A lone arginine stands on a helix at one side of this site, accompanied by a leucine, a pair of alanines, a methionine on a strand and a loop carrying two prolines. The surface belongs to a bacterial protein, the filamentation induced by cAMP protein Fic-like C-terminal domain-containing protein.

The target sequence: MLQALCVALGEAIRNEPLTDPVTDPVTDQVARLLLALRGGASLKISELMGQLGLAHKATFRGNYLKPALAAGLVEMTDPESPNSPAQRYRLTQSGKRACVQVG

The starting binder, a 120-residue nanobody: DVQLVESGGGLVQAGGSLRLSCAASGFTFSKETMYWGRQAPGKGREWVSFISGSGGNTAYASSVKGRFTISRDNAKNTLYLQMNNLKPEDTALYYCAKLLFDDDSISMSWGQGTQVTVSS

Co-folded model of the target and the binder:
């Protein structure tokens, strides 16, 4: 359900070089992260964890943030300072496209 | 061990072009978003561009958009930055990087950099 609403796989497959095949769809965790950031939101880790109901940063980073960043669906607002307590995260254009099907 | 080794820098006239390379080892290159950053003399490091693990998603700082193109060759574990229409303001030490995730923090692993000098 949420995974069907956030489709990053279609964009990645269409634009992917032949040397880097896409093997898996966006997980439920990543889809929930994309939905928390829709509508142009720019949020800190603490705000995202609160919206996702997560207590542990390692769970958020490993299962939500890392795969979303690796797929290019989410970006840091200040990539020069990845560990900054002021760091915020937002959807990329590909992430926004992945969430368009909510409508 | 993550190793990132940049090359391809040099001296070039304004309006010219250079192509930077970053040879990567010690991690699964195709599964990592890669970054280019730069540091001009007397300034802090600034973000230039990133590319997703597959190469399908890219982004650029506004100061370089339309002039710089990031790309990758996952078969060769190599990241590229094509820099066209270079300006004196592009003079900097250029680094490639990847994110490192710890239980406690997120950080960047940077290469040593390659110098780009653009003369007017």
């Amino acid at each position: 359900m949420l995974q069907a609403l956030c489709v990053a796989l279609g964009e990645a497959i269409r634009n992917e070089p032949l040397t880097d095949p896409v093997t898996d769809p966006v997980t439920d965790q990543v889809a929930r992260l994309l939905l928390a950031l829709r509508g142009g939101a720019s949020l800190k880790i603490s705000e995202l964890m609160g919206q996702l109901g997560l207590a542990h940063k390692a769970t958020f980073r490993g299962n939500y943030l890392k795969p979303a960043l690796a797929a290019g669906l989410v970006e840091m607002t200040d990539p020069e300072s990845p560990n900054s307590p002021a760091q915020r995260y937002r959807l990329t254009q590909s992430g926004k496209r992945a969430c368009v099907q909510v409508g | 061990d993550v190793q990132l080794v940049e090359s391809g820098g040099g001296l070039v006239q304004a309006g010219g072009s250079l192509r930077l390379s970053c040879a990567a080892s010690g991690f699964t290159f195709s599964k990592e978003t890669m970054y280019w950053g730069r540091q001009a003399p007397g300034k802090g490091r600034e973000w230039v561009s990133f590319i997703s693990g597959s190469g399908g998603n890219t982004a650029y700082a506004s100061s370089v958009k339309g002039r710089f193109t990031i790309s990758r060759d996952n078969a060769k574990n190599t990241l590229y930055l094509q820099m066209n229409n270079l300006k004196p303001e592009d003079t900097a030490l250029y680094y490639c990087a990847k994110l490192l995730f710890d239980d406690d923090s997120i950080s960047m692993s940077w290469g040593q950099g390659t110098q780009v000098t653009v003369s007017s």

The structures and binding effects here may be plausible, but all are computed and none is measured. Numbering runs sequentially along each chain, without an antibody scheme. Every change is in the binder, and each design is compared with its parent, the best design up to that point.

## Design 1: T33S, D103G

Predicted engagement of the target wanes with T33S and D103G. In the parent, CDR1's T33 hydrogen-bonds to the backbone of target L69 and A70, and the backbone of CDR3's D103 bonds to target R61. The variant cannot be placed reliably, so the fate of those bonds is unknown.

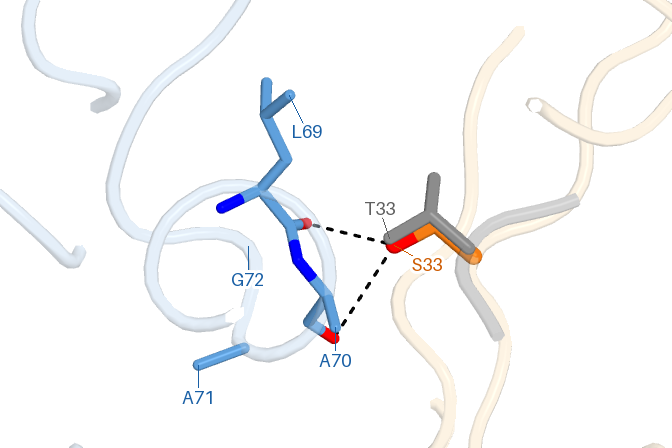
T33S, with the old side chain gray, the new one orange and target L69, A70, A71 and G72 blue. Here and below, any dashes link polar atoms that lie close in one sampled model; only those that persist from model to model count as bonds in the text.

## Design 2: T33W, S52W, D103V

With the parent as baseline, T33W, S52W and D103V lower predicted affinity. Binder T33 and S52 lie against the target helix at L69 to A71. Two tryptophans may crowd it, though there is no dependable model to check.

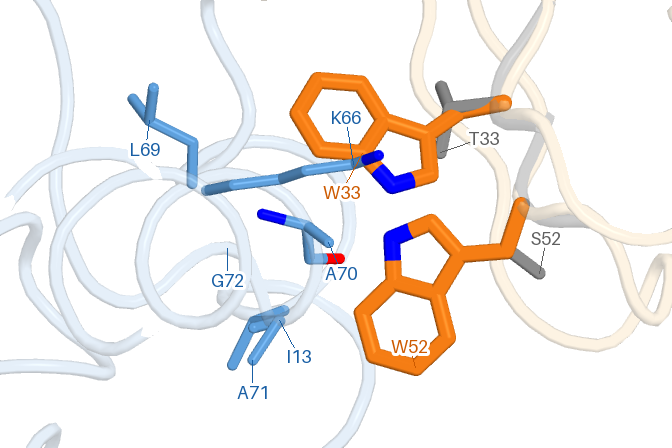
T33W and S52W near target L69, A70 and A71, with the old binder laid onto the new pose.

## Design 3: T33G, S105G

Following T33G and S105G, the target is expected to be bound far better, and both changes carry forward. G33 gives up threonine's hydrogen bonds and only grazes target A70, while position 105 stays marginal. Binder F50 shifts from target E75 to G72, and binder D104 loses its bond to target R61. These contacts hardly explain the gain; perhaps glycine lets the loops settle more comfortably.

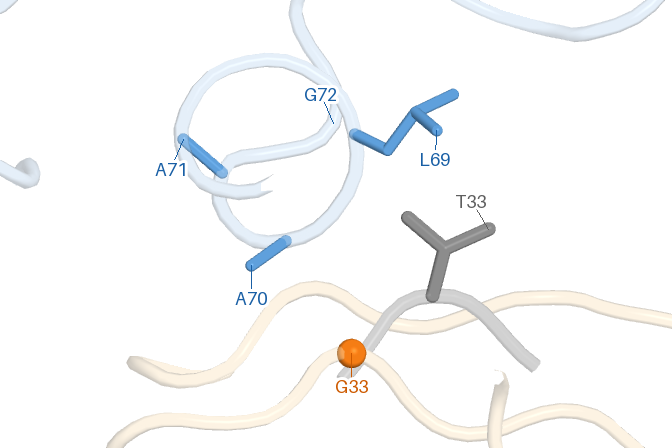
T33G beside target L69, A70, A71 and G72.

## Design 4: G55A, G105P

The modelled affinity of the G55A, G105P variant comes out behind the parent's. Position 55 still has no stable contact. P105 rests against target N83, but binder I106 loses its backbone bond to that residue and its packing on target P82. Proline's rigidity may displace its neighbour.

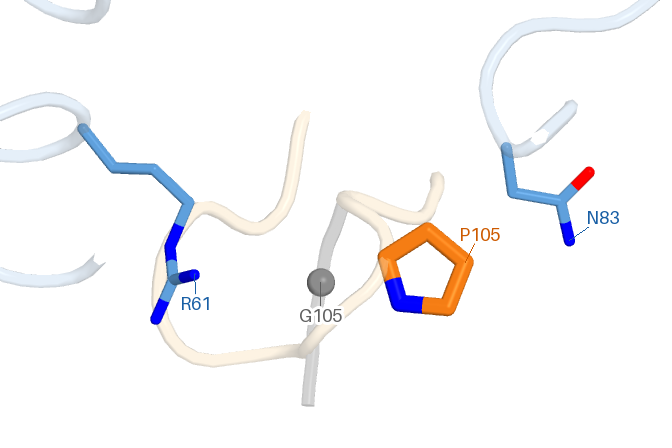
G105P with target R61 and N83.

## Design 5: F50W, I106V

With F50W and I106V, the computed complex seems far more loosely bound. The parent sets F50 against target G72, and I106 against target R61 and P82. Enlarging one and trimming the other could spoil either fit, but no trustworthy pose emerges.

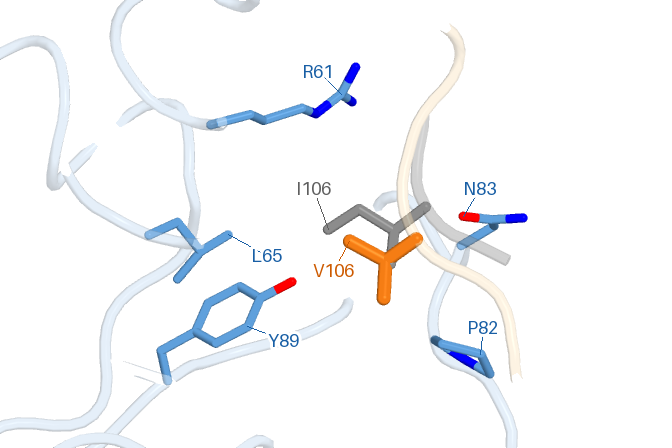
I106V among target R61, L65, P82 and N83.

## Design 6: S54N, N57Y, G105S

Given S54N, N57Y and G105S, predicted binding rises, making this the new parent. In CDR2, N54 gains a hydrogen bond to target D24. Y57 trades asparagine's bonds with target A71 and S94 for one with E75, and lies against G72 and T92. A ring tipped with a hydroxyl plausibly suits this surface beside a carboxylate. Binder Y35 also picks up target M76, while S105 remains peripheral.

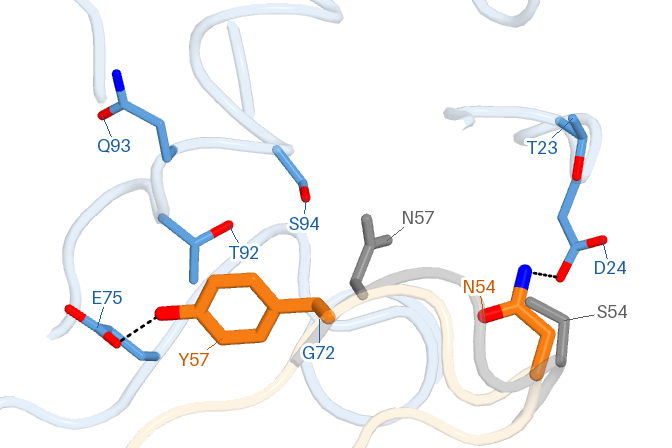
N57Y and S54N with target D24, G72, E75 and T92.

## Design 7: G56L, L99F

Modelled engagement weakens sharply with G56L and L99F. The parent's G56 has no lasting contact, whereas its L99 meets target M76. A rigid ring may fit there poorly, but the variant's placement is too uncertain to tell.

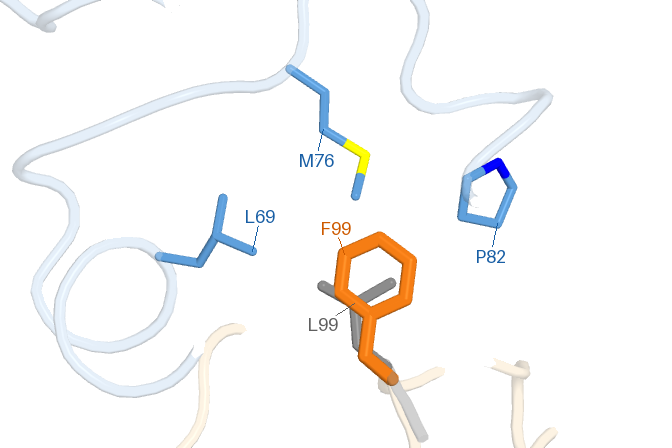
L99F near target L69, M76 and P82.

## Design 8: G53A, S105G

Relative to the parent, G53A and S105G raise predicted affinity, and both are kept. A53 preserves the backbone-to-backbone bond with target A70, and position 105 still only brushes target R61 and N83. The unchanged contacts leave the improvement unexplained.

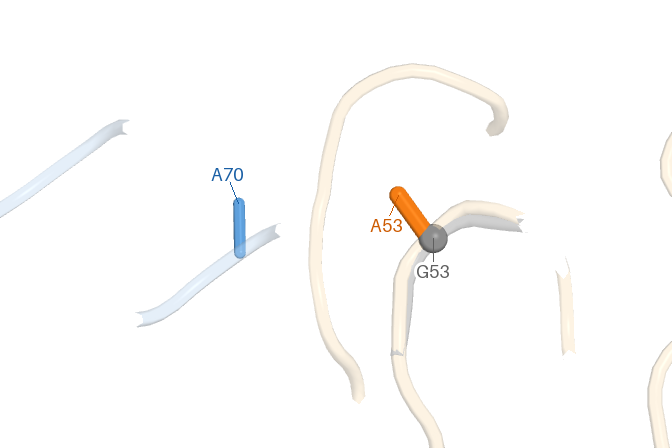
G53A beside target A70.

## Design 9: A53M, L99H

After A53M and L99H, the target is expected to be bound far worse. M53 keeps the backbone bond and adds packing on target A70 and A71. H99 still meets target M76, but binder Y35 no longer does. A polar imidazole may be a poor partner for methionine, although M53 could share the blame.

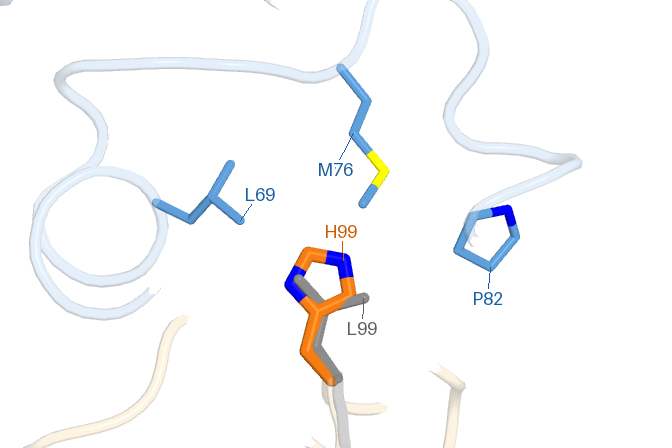
L99H with target L69, M76 and P82.

## Design 10: Y35I, G56L

Set against the parent, the Y35I, G56L variant falls far behind in computed affinity. I35 loses tyrosine's contact with target M76, presumably for lack of reach. L56 finds no steady partner and may cost the loop flexibility that glycine allowed.

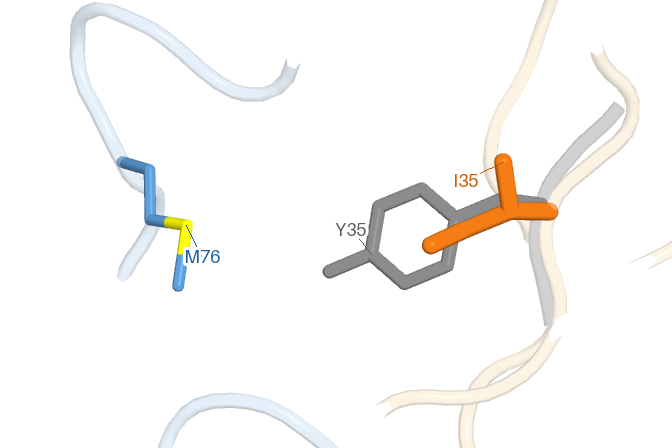
Y35I and target M76.

## Design 11: S52I, I106W

With S52I and I106W, the complex is predicted to be much looser. Binder S52 already rests on target A71, and binder I106 on target R61 and P82. Extra bulk may overfill both places, though no convincing structure is available.

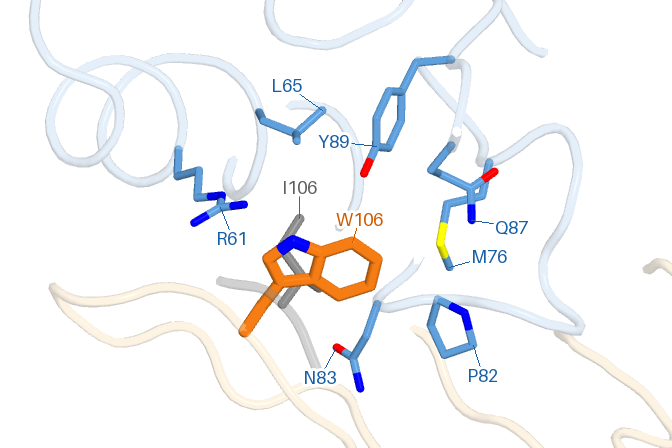
I106W among target R61, L65, M76, P82 and N83.

## Design 12: E32N, I106L

Given E32N and I106L, predicted binding drops. L106 retains isoleucine's contacts and adds target L65, but binder F101 comes off target R61. N32 removes a negative charge near target K66, so weaker electrostatic attraction could matter as much as altered packing.

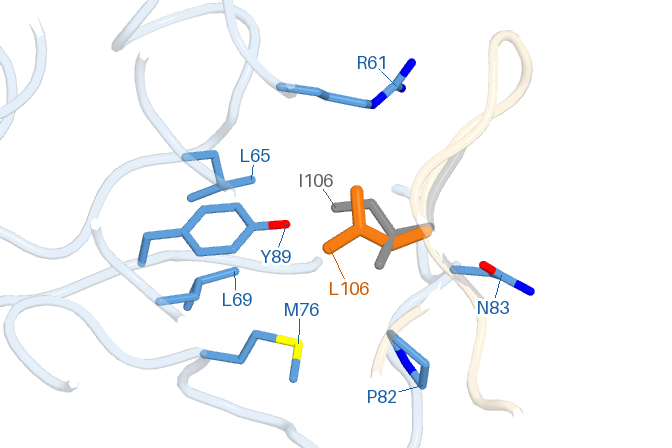
I106L with target R61, L65, P82 and N83.

## Design 13: K31Y, G33M, D104N

Computed engagement by the K31Y, G33M, D104N variant wanes greatly. Positions 31 and 104 stay at the fringe. M33 now presses on target L69 and A70, while binder Y35, S52 and F101 lose contact with target M76, A71 and R61, respectively. The methionine may be propping the surfaces apart.

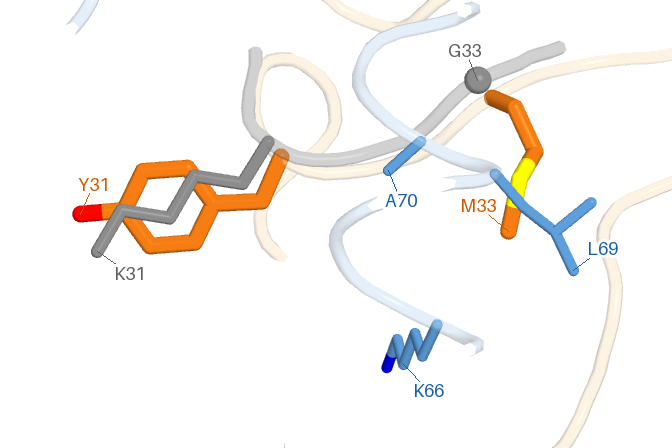
G33M and K31Y near target K66, L69 and A70.

## Design 14: N54S, Y57Q, G105A

Against the parent's baseline, N54S, Y57Q and G105A lower predicted affinity steeply. Q57 bonds to target S94 but forfeits tyrosine's contacts with G72, E75 and T92, a likely cost. S54 bonds to the backbone of target V22, which this parent's N54 only skims, as it does D24. A105 remains marginal.

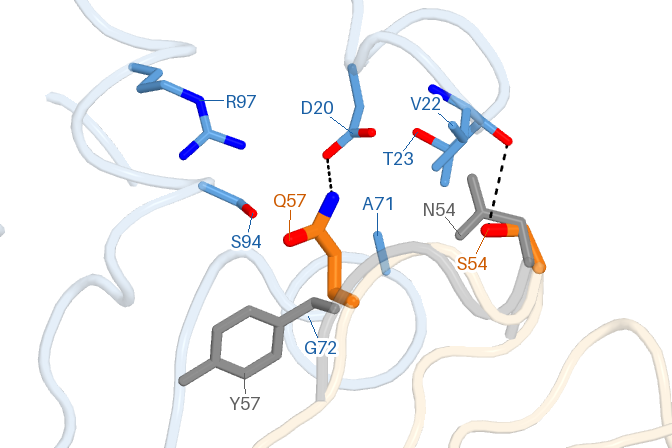
Y57Q and N54S with target V22, G72 and S94.

## Design 15: D102G, I106F

Following D102G and I106F, much poorer binding is expected. F106 keeps the old contacts and reaches target L65 and L69 too, while G102 loses a glancing touch on target R61. The added packing doesn't explain the decline; ring strain against its surroundings or a floppier CDR3 might.

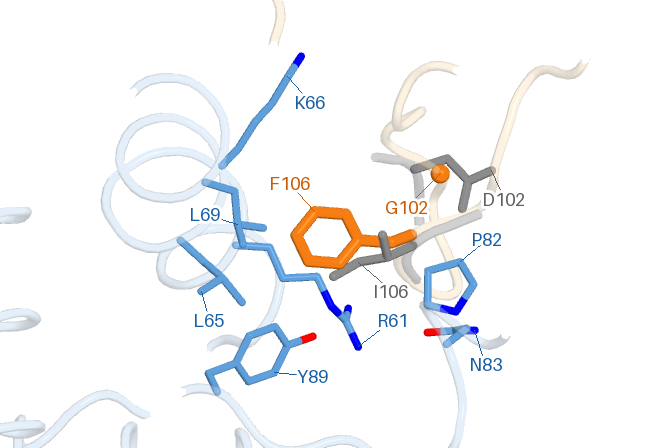
I106F and D102G near target R61, L65, L69 and P82.

## Design 16: G105T, I106Y

The predicted affinity of the G105T, I106Y variant trails the parent's by a wide margin. Both changes enlarge the stretch of CDR3 facing target R61, P82 and N83. Crowding is a reasonable guess, but the bound arrangement is unresolved.

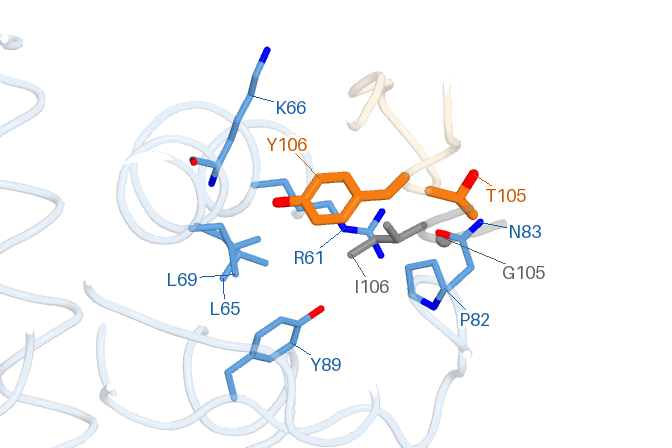
I106Y and G105T with target R61, P82 and N83.

## Design 17: Y35D, F50V

With Y35D and F50V, the modelled complex seems far less tightly bound. The parent's Y35 lies on target M76, and its F50 lightly touches target L69 and G72. No reliable pose results, but losing both rings and placing a charge near methionine is plausibly costly.

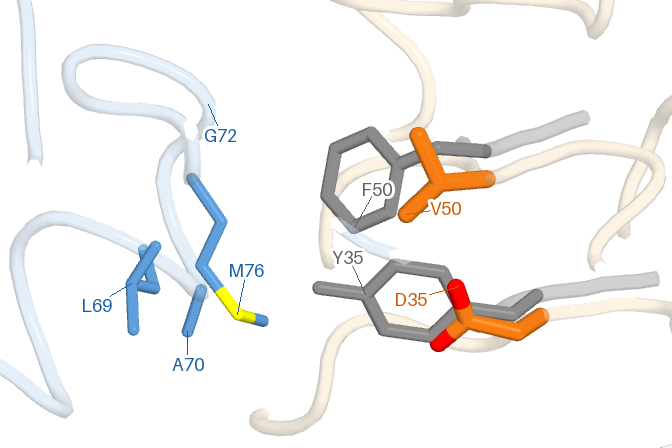
Y35D and F50V near target L69, G72 and M76.

## Design 18: S52L, Y57N, I106M

Given S52L, Y57N and I106M, computed binding drops sharply. The replaced residues cover three target patches, around A71, E75 and P82. Without a credible pose, the loss cannot be traced to any one.

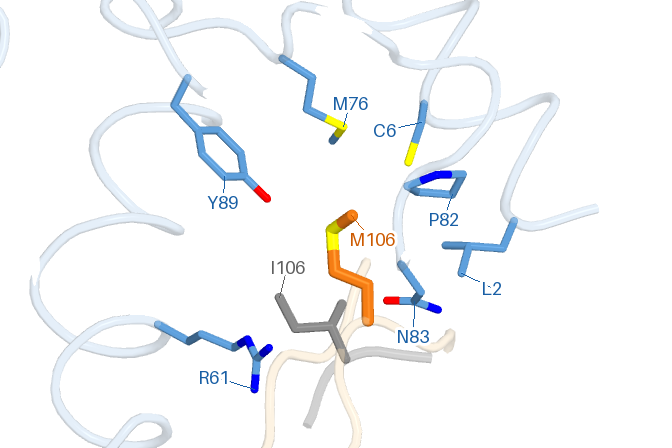
I106M among target R61, M76, P82 and N83.

## Design 19: N54L, F101V

Predicted engagement wanes with N54L and F101V. L54 stays peripheral. V101 holds target R61 and K66 but loses L69, and binder L99 moves from target M76 onto L69. A new salt bridge between binder E32 and target K66 apparently fails to offset the thinner packing.

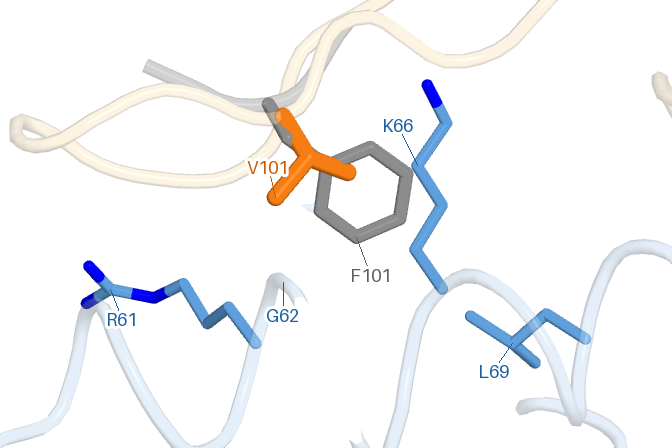
F101V with target R61, K66 and L69.

## What the predictions favor

The best overall is design 8, which carries T33G, G53A, S54N, N57Y and S105G and is predicted to bind far better than the start.

Its sequence: DVQLVESGGGLVQAGGSLRLSCAASGFTFSKEGMYWGRQAPGKGREWVSFISANGGYTAYASSVKGRFTISRDNAKNTLYLQMNNLKPEDTALYYCAKLLFDDDGISMSWGQGTQVTVSS

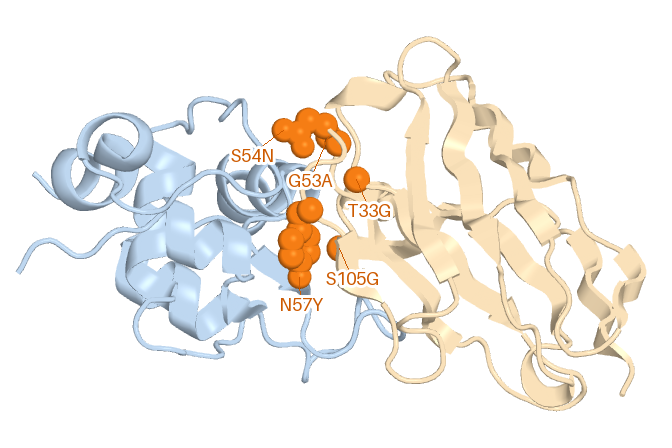
The whole final complex, with the target pale blue, the binder pale orange and side chains differing from the start as orange spheres.

The predictions favor a hydrophobic binder face of closely matched size: aromatic Y35 and aliphatic L99 on target M76, the F101 ring across target R61, K66 and L69, and I106 and M108 on target P82. Binder I106 also bonds through its backbone to target N83, and framework W47, never varied, covers target P79 and E80.

In CDR2 they favor small residues at 52 and 53 against the target helix, and tyrosine at 57 to pack and bond to target E75. Glycine at binder positions 33 and 105 accompanies the largest predicted gain.

They disfavor bulk at binder positions 33, 52 and 53, polar replacements facing target M76, loss of the rings at 35, 57 and 101, and every substitute tried for I106. Since the changes come in groups, these preferences are inferences, and added contact alone is a poor guide to predicted affinity.